Biochemist: The target is ribosome-binding factor A from Anaerofustis: MGYRIERVNELIKNELSLLIELELNDPRLKEAIISVVRVKATPDLKYAKVYVSVMGENNKKEEIIGVLDKAKGFLRKSIAKVLNTRNTPELIFELDNSLDYAMHIDEVLAGLDIKDDEYDR

The starting antibody Fv, with heavy chain (HC) and light chain (LC) each numbered sequentially, is: VH: QVQLQQSGAELVRPGTSVKMSCKAAGYDITQDPIGWIKQRPGHGLEWIGDIDPAYNKINYNEKFKVKATLTADTSSVTAYMQLSSLTSEDSAIYYCTRSDLDAFAYWGQGTLVTVSA VL: DIVMTQSPSSLAMSVGQKVTLSCKSSQSLKYGDSDIQFLAWYQQKPGQSPKMLVYFASNRGSGVPDRFIGSGSGTDFTLTISSVQAEDLADYFCQQFRSKAFTFGAGTKLELK

Structural biologist: Every structure and every effect on binding here is a computed prediction, with nothing measured.

Biochemist: Is LC G32M/A101S predicted to gain or lose affinity?

Structural biologist: It is predicted to gain, so both substitutions carry forward. In CDR-L1, glycine makes no lasting contact, whereas methionine reaches I65 and D69 on a target helix. Position 101 in CDR-L3 contributes no steady contact either way. The new packing may explain the gain, but the pose also shifts, bringing LC K100 into a salt bridge with target E94 and near like-charged K49.

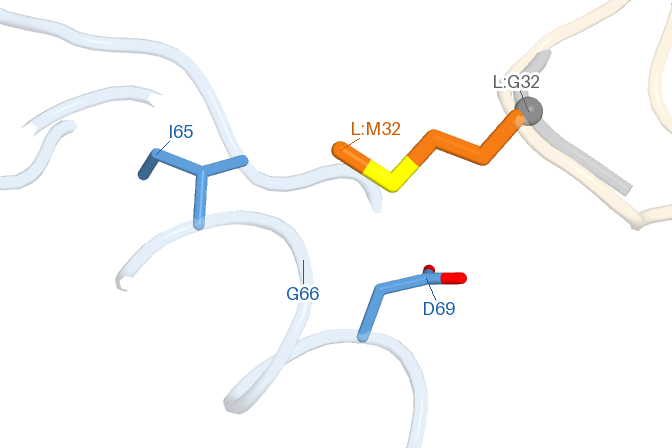
LC G32M beside target I65, G66 and D69, with the old side chain gray, the new one orange and target residues blue. Dashes in these pictures mark polar contacts in a single prediction; some don't hold up in repeat predictions, and the text doesn't count them.

Biochemist: Would LC Y55Q/F56Y bind any differently from the best design so far?

Structural biologist: Yes, more weakly by prediction, so it is dropped. Framework Y55 hydrogen-bonds to target D44 and rests against Y47; glutamine does neither and only grazes T42. Tyrosine at 56 keeps phenylalanine's contacts with target Y47 and I92. The pose moves, and LC N59 switches its hydrogen bond from target Y47 to D44. I suspect the missing ring at 55.

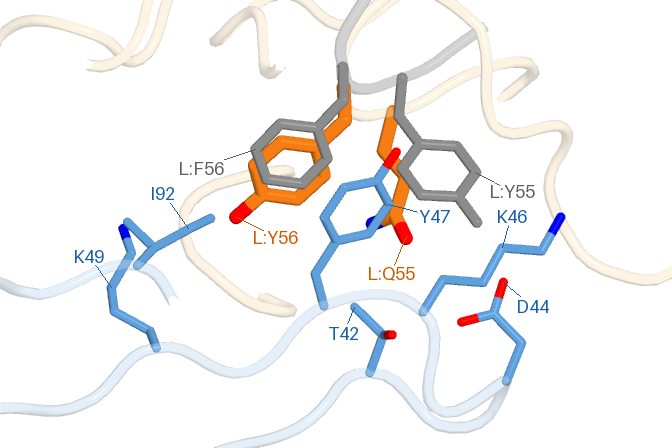
LC Y55Q/F56Y with target D44, Y47 and I92.

Biochemist: After HC D32F, is predicted binding more or less avid?

Structural biologist: More avid, the prediction suggests, and this becomes the best design so far. The CDR-H1 aspartate by now only brushes target K40. Phenylalanine lies against target I5 and P43, and as the pose adjusts, HC Q31 meets I5 and E6. Covering nonpolar surface probably outweighs a marginal charge contact.

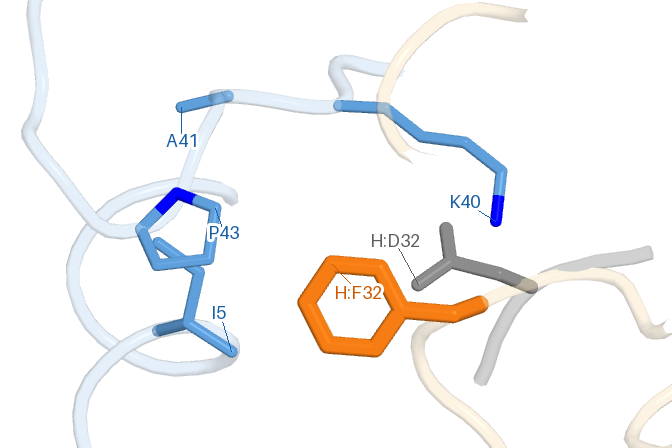
HC D32F among target I5, K40 and P43.

Biochemist: Is LC D33N expected to bind more tightly than the best design so far?

Structural biologist: No, predicted binding is essentially unchanged, and aspartate stays. Neither side chain engages the target steadily from this CDR-L1 position, so the charge seems to matter little.

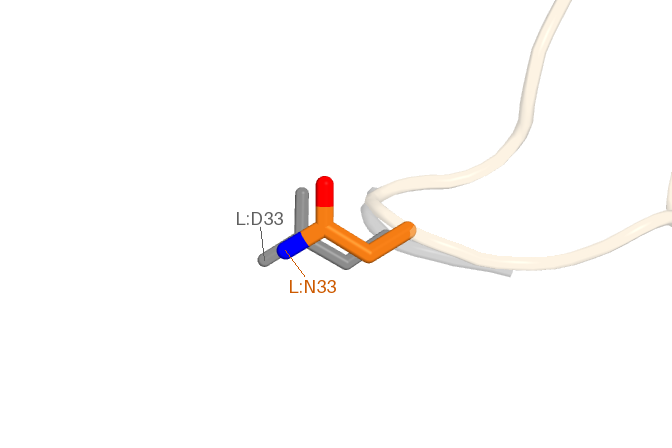
LC D33N, with no target residue near enough to draw.

Biochemist: Is LC S34K/Y55I expected to gain or lose affinity?

Structural biologist: It is predicted to lose a great deal and is discarded. No reliable complex emerges, so I can only reason from the old contacts. Isoleucine cannot supply Y55's hydrogen bond to target D44, and lysine adds positive charge where serine skims target K72. Either could hurt.

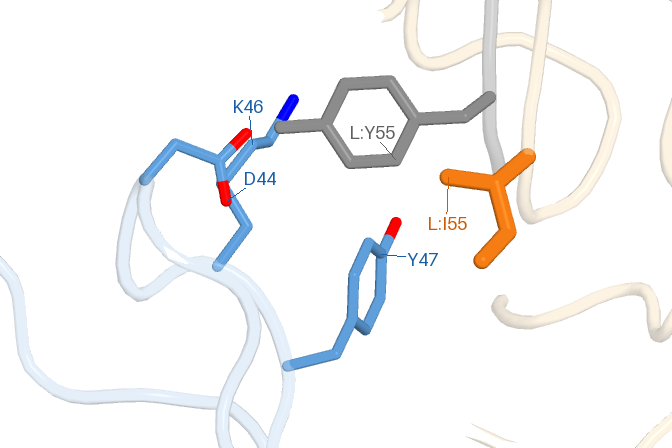
LC Y55I near target D44, K46 and Y47.

Biochemist: Would HC R98Q change the binding?

Structural biologist: Yes, it is expected to weaken, so arginine stays. At the base of CDR-H3, R98 makes only glancing contact with target P43, and glutamine makes nothing steady. Yet HC Q31, F32 and L101 lose their packing against target I5, P43 and A48, respectively, while HC D100 gains T42. Arginine may help position the surrounding loops.

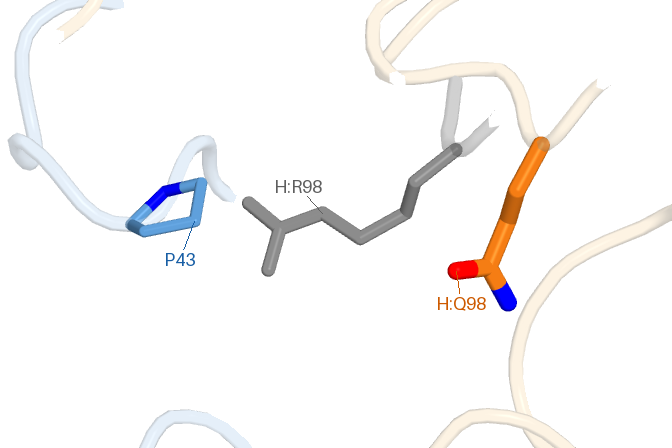
HC R98Q near target P43.

Biochemist: With LC S101P, is modelled binding more or less avid?

Structural biologist: Apparently neither; the prediction is about level, and serine remains. Neither residue holds onto the target. Neighboring LC K100 loses both its salt bridge to target E94 and its proximity to K49, so those effects may be small or may cancel.

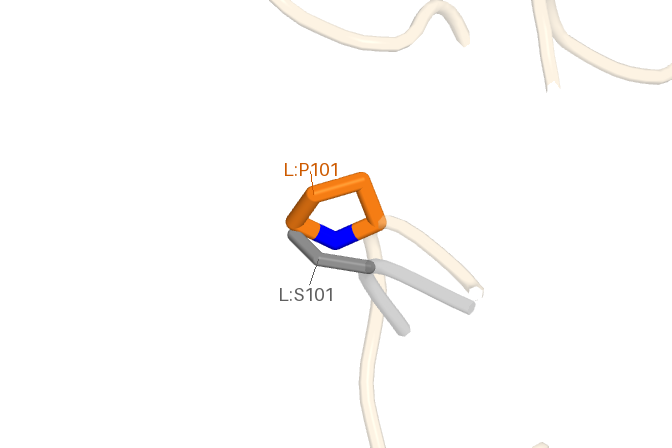
LC S101P, with no target residue within drawing range.

Biochemist: Is HC R98G/D102L predicted to bind more tightly?

Structural biologist: No, predicted binding is far weaker, and the variant is set aside. Its placement is too uncertain to read new contacts. Leucine cannot make the salt bridge from CDR-H3 D102 to target K49, and glycine removes an arginine that already seems useful. I cannot divide the blame.

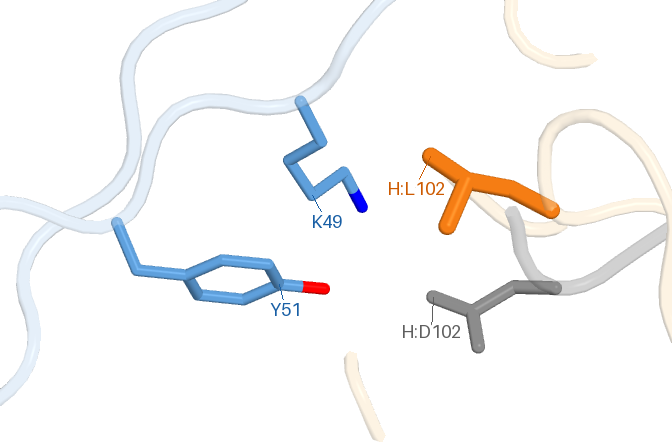
HC D102L, laid onto the earlier design's pose, beside target K49 and Y51.

Biochemist: Is LC Y31F/N59V predicted to gain or lose affinity?

Structural biologist: It is predicted to lose, so neither substitution is kept. CDR-L1 Y31 hydrogen-bonds to target D69 and the F93 backbone while packing against D69 and I92. Phenylalanine, lacking the hydroxyl, keeps only I92. In CDR-L2, valine trades N59's hydrogen bond to target Y47 for packing against K46 and Y47. Nonpolar contact seems a poor substitute for these hydrogen bonds.

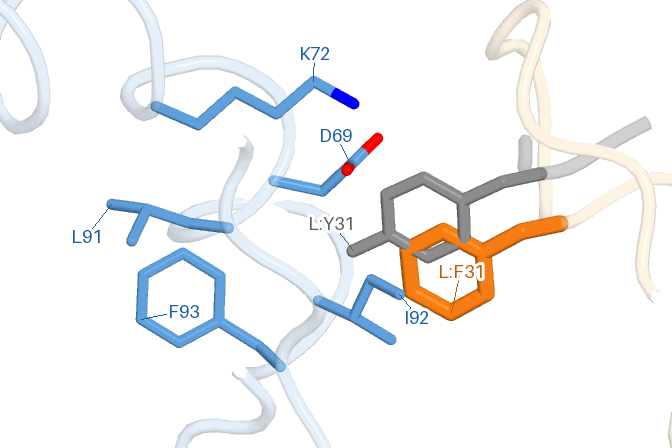
LC Y31F with target D69, I92 and F93.

Biochemist: Would HC D28Y/LC S34F bind any differently?

Structural biologist: Yes, much more weakly in the prediction, and it goes no further. CDR-H1 D28 touches target G2 and sits near like-charged E6, so removing its charge could have helped. LC S34 is only just in reach of target K72. Two bulky rings may crowd these edges, but without a trustworthy pose, the contacts do not explain the loss.

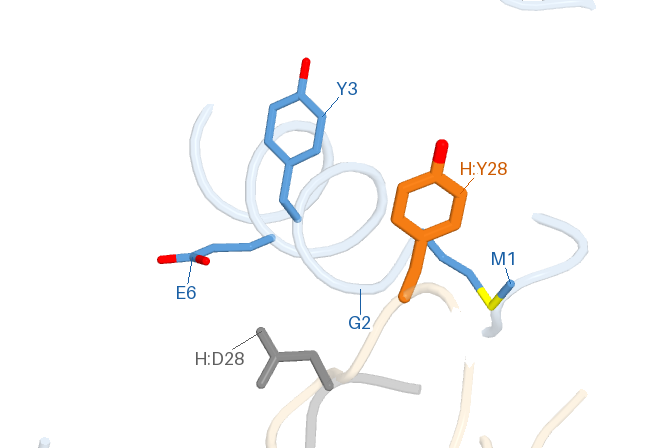
HC D28Y, laid onto the earlier design's pose, near target G2 and E6.

Biochemist: After HC F32D/LC M32L, is computed binding more or less avid?

Structural biologist: Less avid, by prediction, so both are rejected. Aspartate forms a salt bridge with target K40 but gives up I5 and P43. Leucine, shorter than methionine, keeps target D69 but misses I65. Undoing the earlier phenylalanine gain could account for the decline, leaving leucine's effect uncertain.

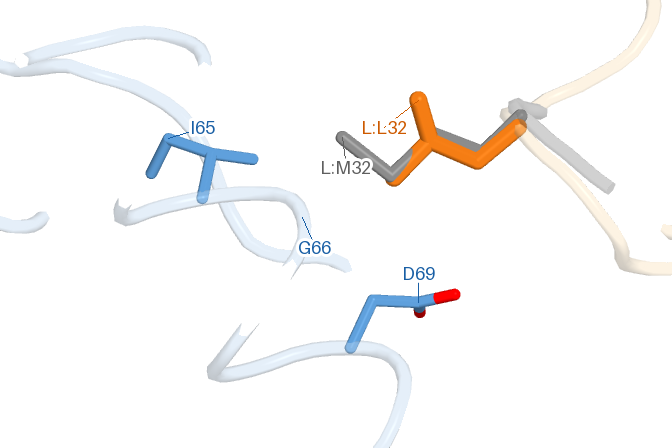
LC M32L beside target I65, G66 and D69.

Biochemist: Is HC D100Y/L101R expected to bind more tightly?

Structural biologist: No, it is predicted to bind far more weakly and is dropped, with no dependable arrangement to inspect. In CDR-H3, D100 grazes target P43, while L101 nestles among K40, T42, Y47, A48 and K49. Arginine between those lysines would probably be repelled, though tyrosine's bulk may also contribute.

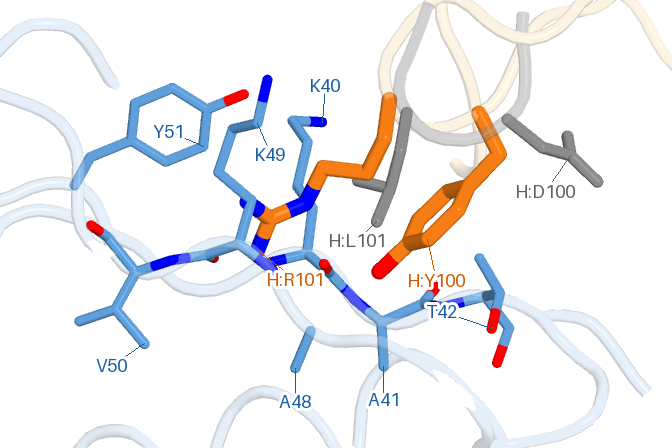
HC D100Y/L101R, laid onto the earlier design's pose, with target K40, T42 and K49.

Biochemist: Is HC P33D/L101V expected to gain or lose affinity?

Structural biologist: It is expected to gain, making it the best design so far. CDR-H1 P33 has no lasting contact, but aspartate forms a salt bridge with target K40. Valine keeps T42 and K49 from leucine's broader footprint. HC K57 also pairs with target D96, while LC K100 leaves E94 and K49. The new charge pairs plausibly help, though neither substitution is tested alone.

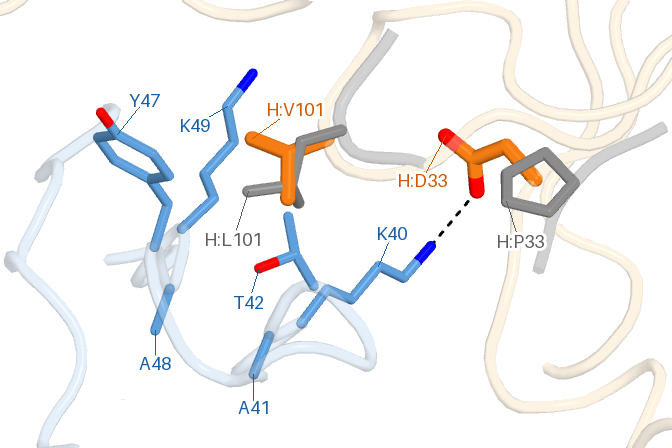
HC P33D/L101V with target K40, T42 and K49.

Biochemist: Would HC D52L/LC Y31F alter binding?

Structural biologist: Yes, the predicted weakening is large, and both are discarded. CDR-H2 D52 forms salt bridges with target R38 and K40, whereas leucine merely leans on R38. Phenylalanine again loses the hydrogen bonds to target D69 and F93. The pose shifts and HC D33 picks up R38, but that apparently cannot offset losses on both chains.

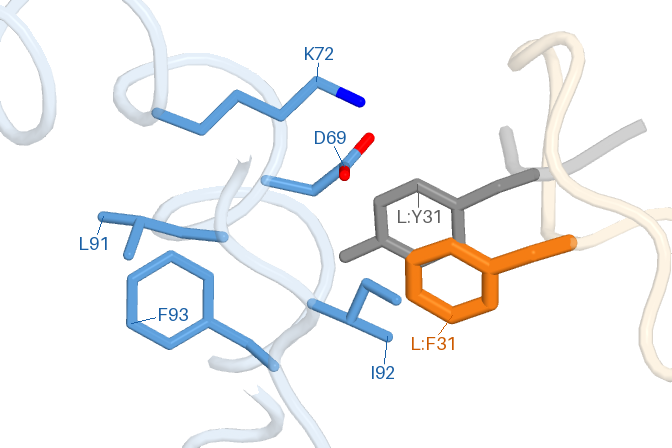
LC Y31F near target D69, I92 and F93.

Biochemist: After LC F56Y, is predicted binding more or less avid?

Structural biologist: Neither; modelled binding looks unchanged, and phenylalanine stays. Both CDR-L2 rings sit against target Y47 and I92, so the hydroxyl seems dispensable. That points to Y55Q as the liability in the earlier pair, although the background has since changed.

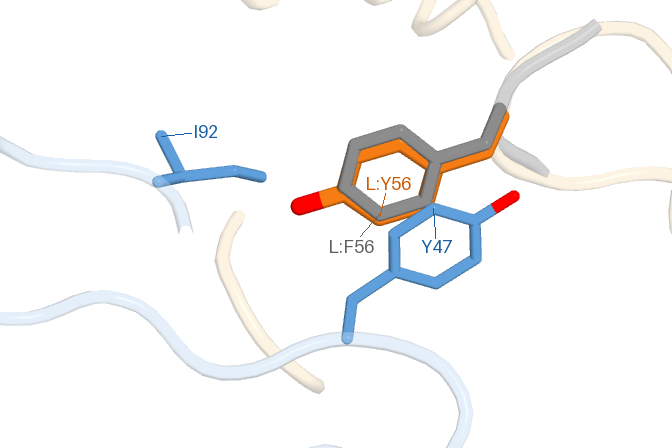
LC F56Y against target Y47 and I92.

Biochemist: Which design is best overall?

Structural biologist: The one carrying HC D32F/P33D/L101V and LC G32M/A101S. It has a confidently modelled interface and is predicted to bind far better than the start: VH: QVQLQQSGAELVRPGTSVKMSCKAAGYDITQFDIGWIKQRPGHGLEWIGDIDPAYNKINYNEKFKVKATLTADTSSVTAYMQLSSLTSEDSAIYYCTRSDVDAFAYWGQGTLVTVSA VL: DIVMTQSPSSLAMSVGQKVTLSCKSSQSLKYMDSDIQFLAWYQQKPGQSPKMLVYFASNRGSGVPDRFIGSGSGTDFTLTISSVQAEDLADYFCQQFRSKSFTFGAGTKLELK

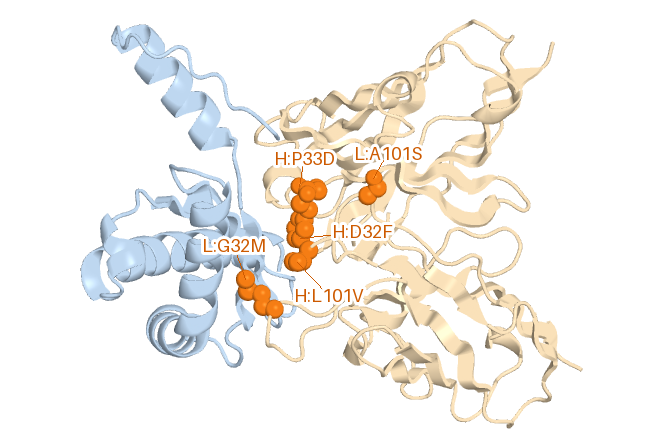
The whole final complex, with the target pale blue, the binder pale orange and side chains that differ from the start as orange spheres.

Biochemist: What does this target want from a binder?

Structural biologist: The predictions favor acidic side chains at HC 33, 52 and 102, facing the target's basic strand residues R38, K40 and K49. They favor phenylalanine at HC 32 over target I5 and P43, a compact nonpolar residue at HC 101, and arginine at HC 98, probably as loop support.

On the light chain, they favor tyrosines at 31 and 55, hydrogen-bonding to target D69, the F93 backbone and D44. They also favor methionine at LC 32 reaching target I65, an aromatic at LC 56 against Y47 and I92, and N59 bonding to Y47. LC 33 and 101 tolerate the changes tried.

Much of this rests on paired substitutions, but the predictions argue against trading those hydrogen bonds or HC salt bridges for nonpolar contact, adding positive charge beside the target's lysines, or placing bulky rings at both HC 28 and LC 34.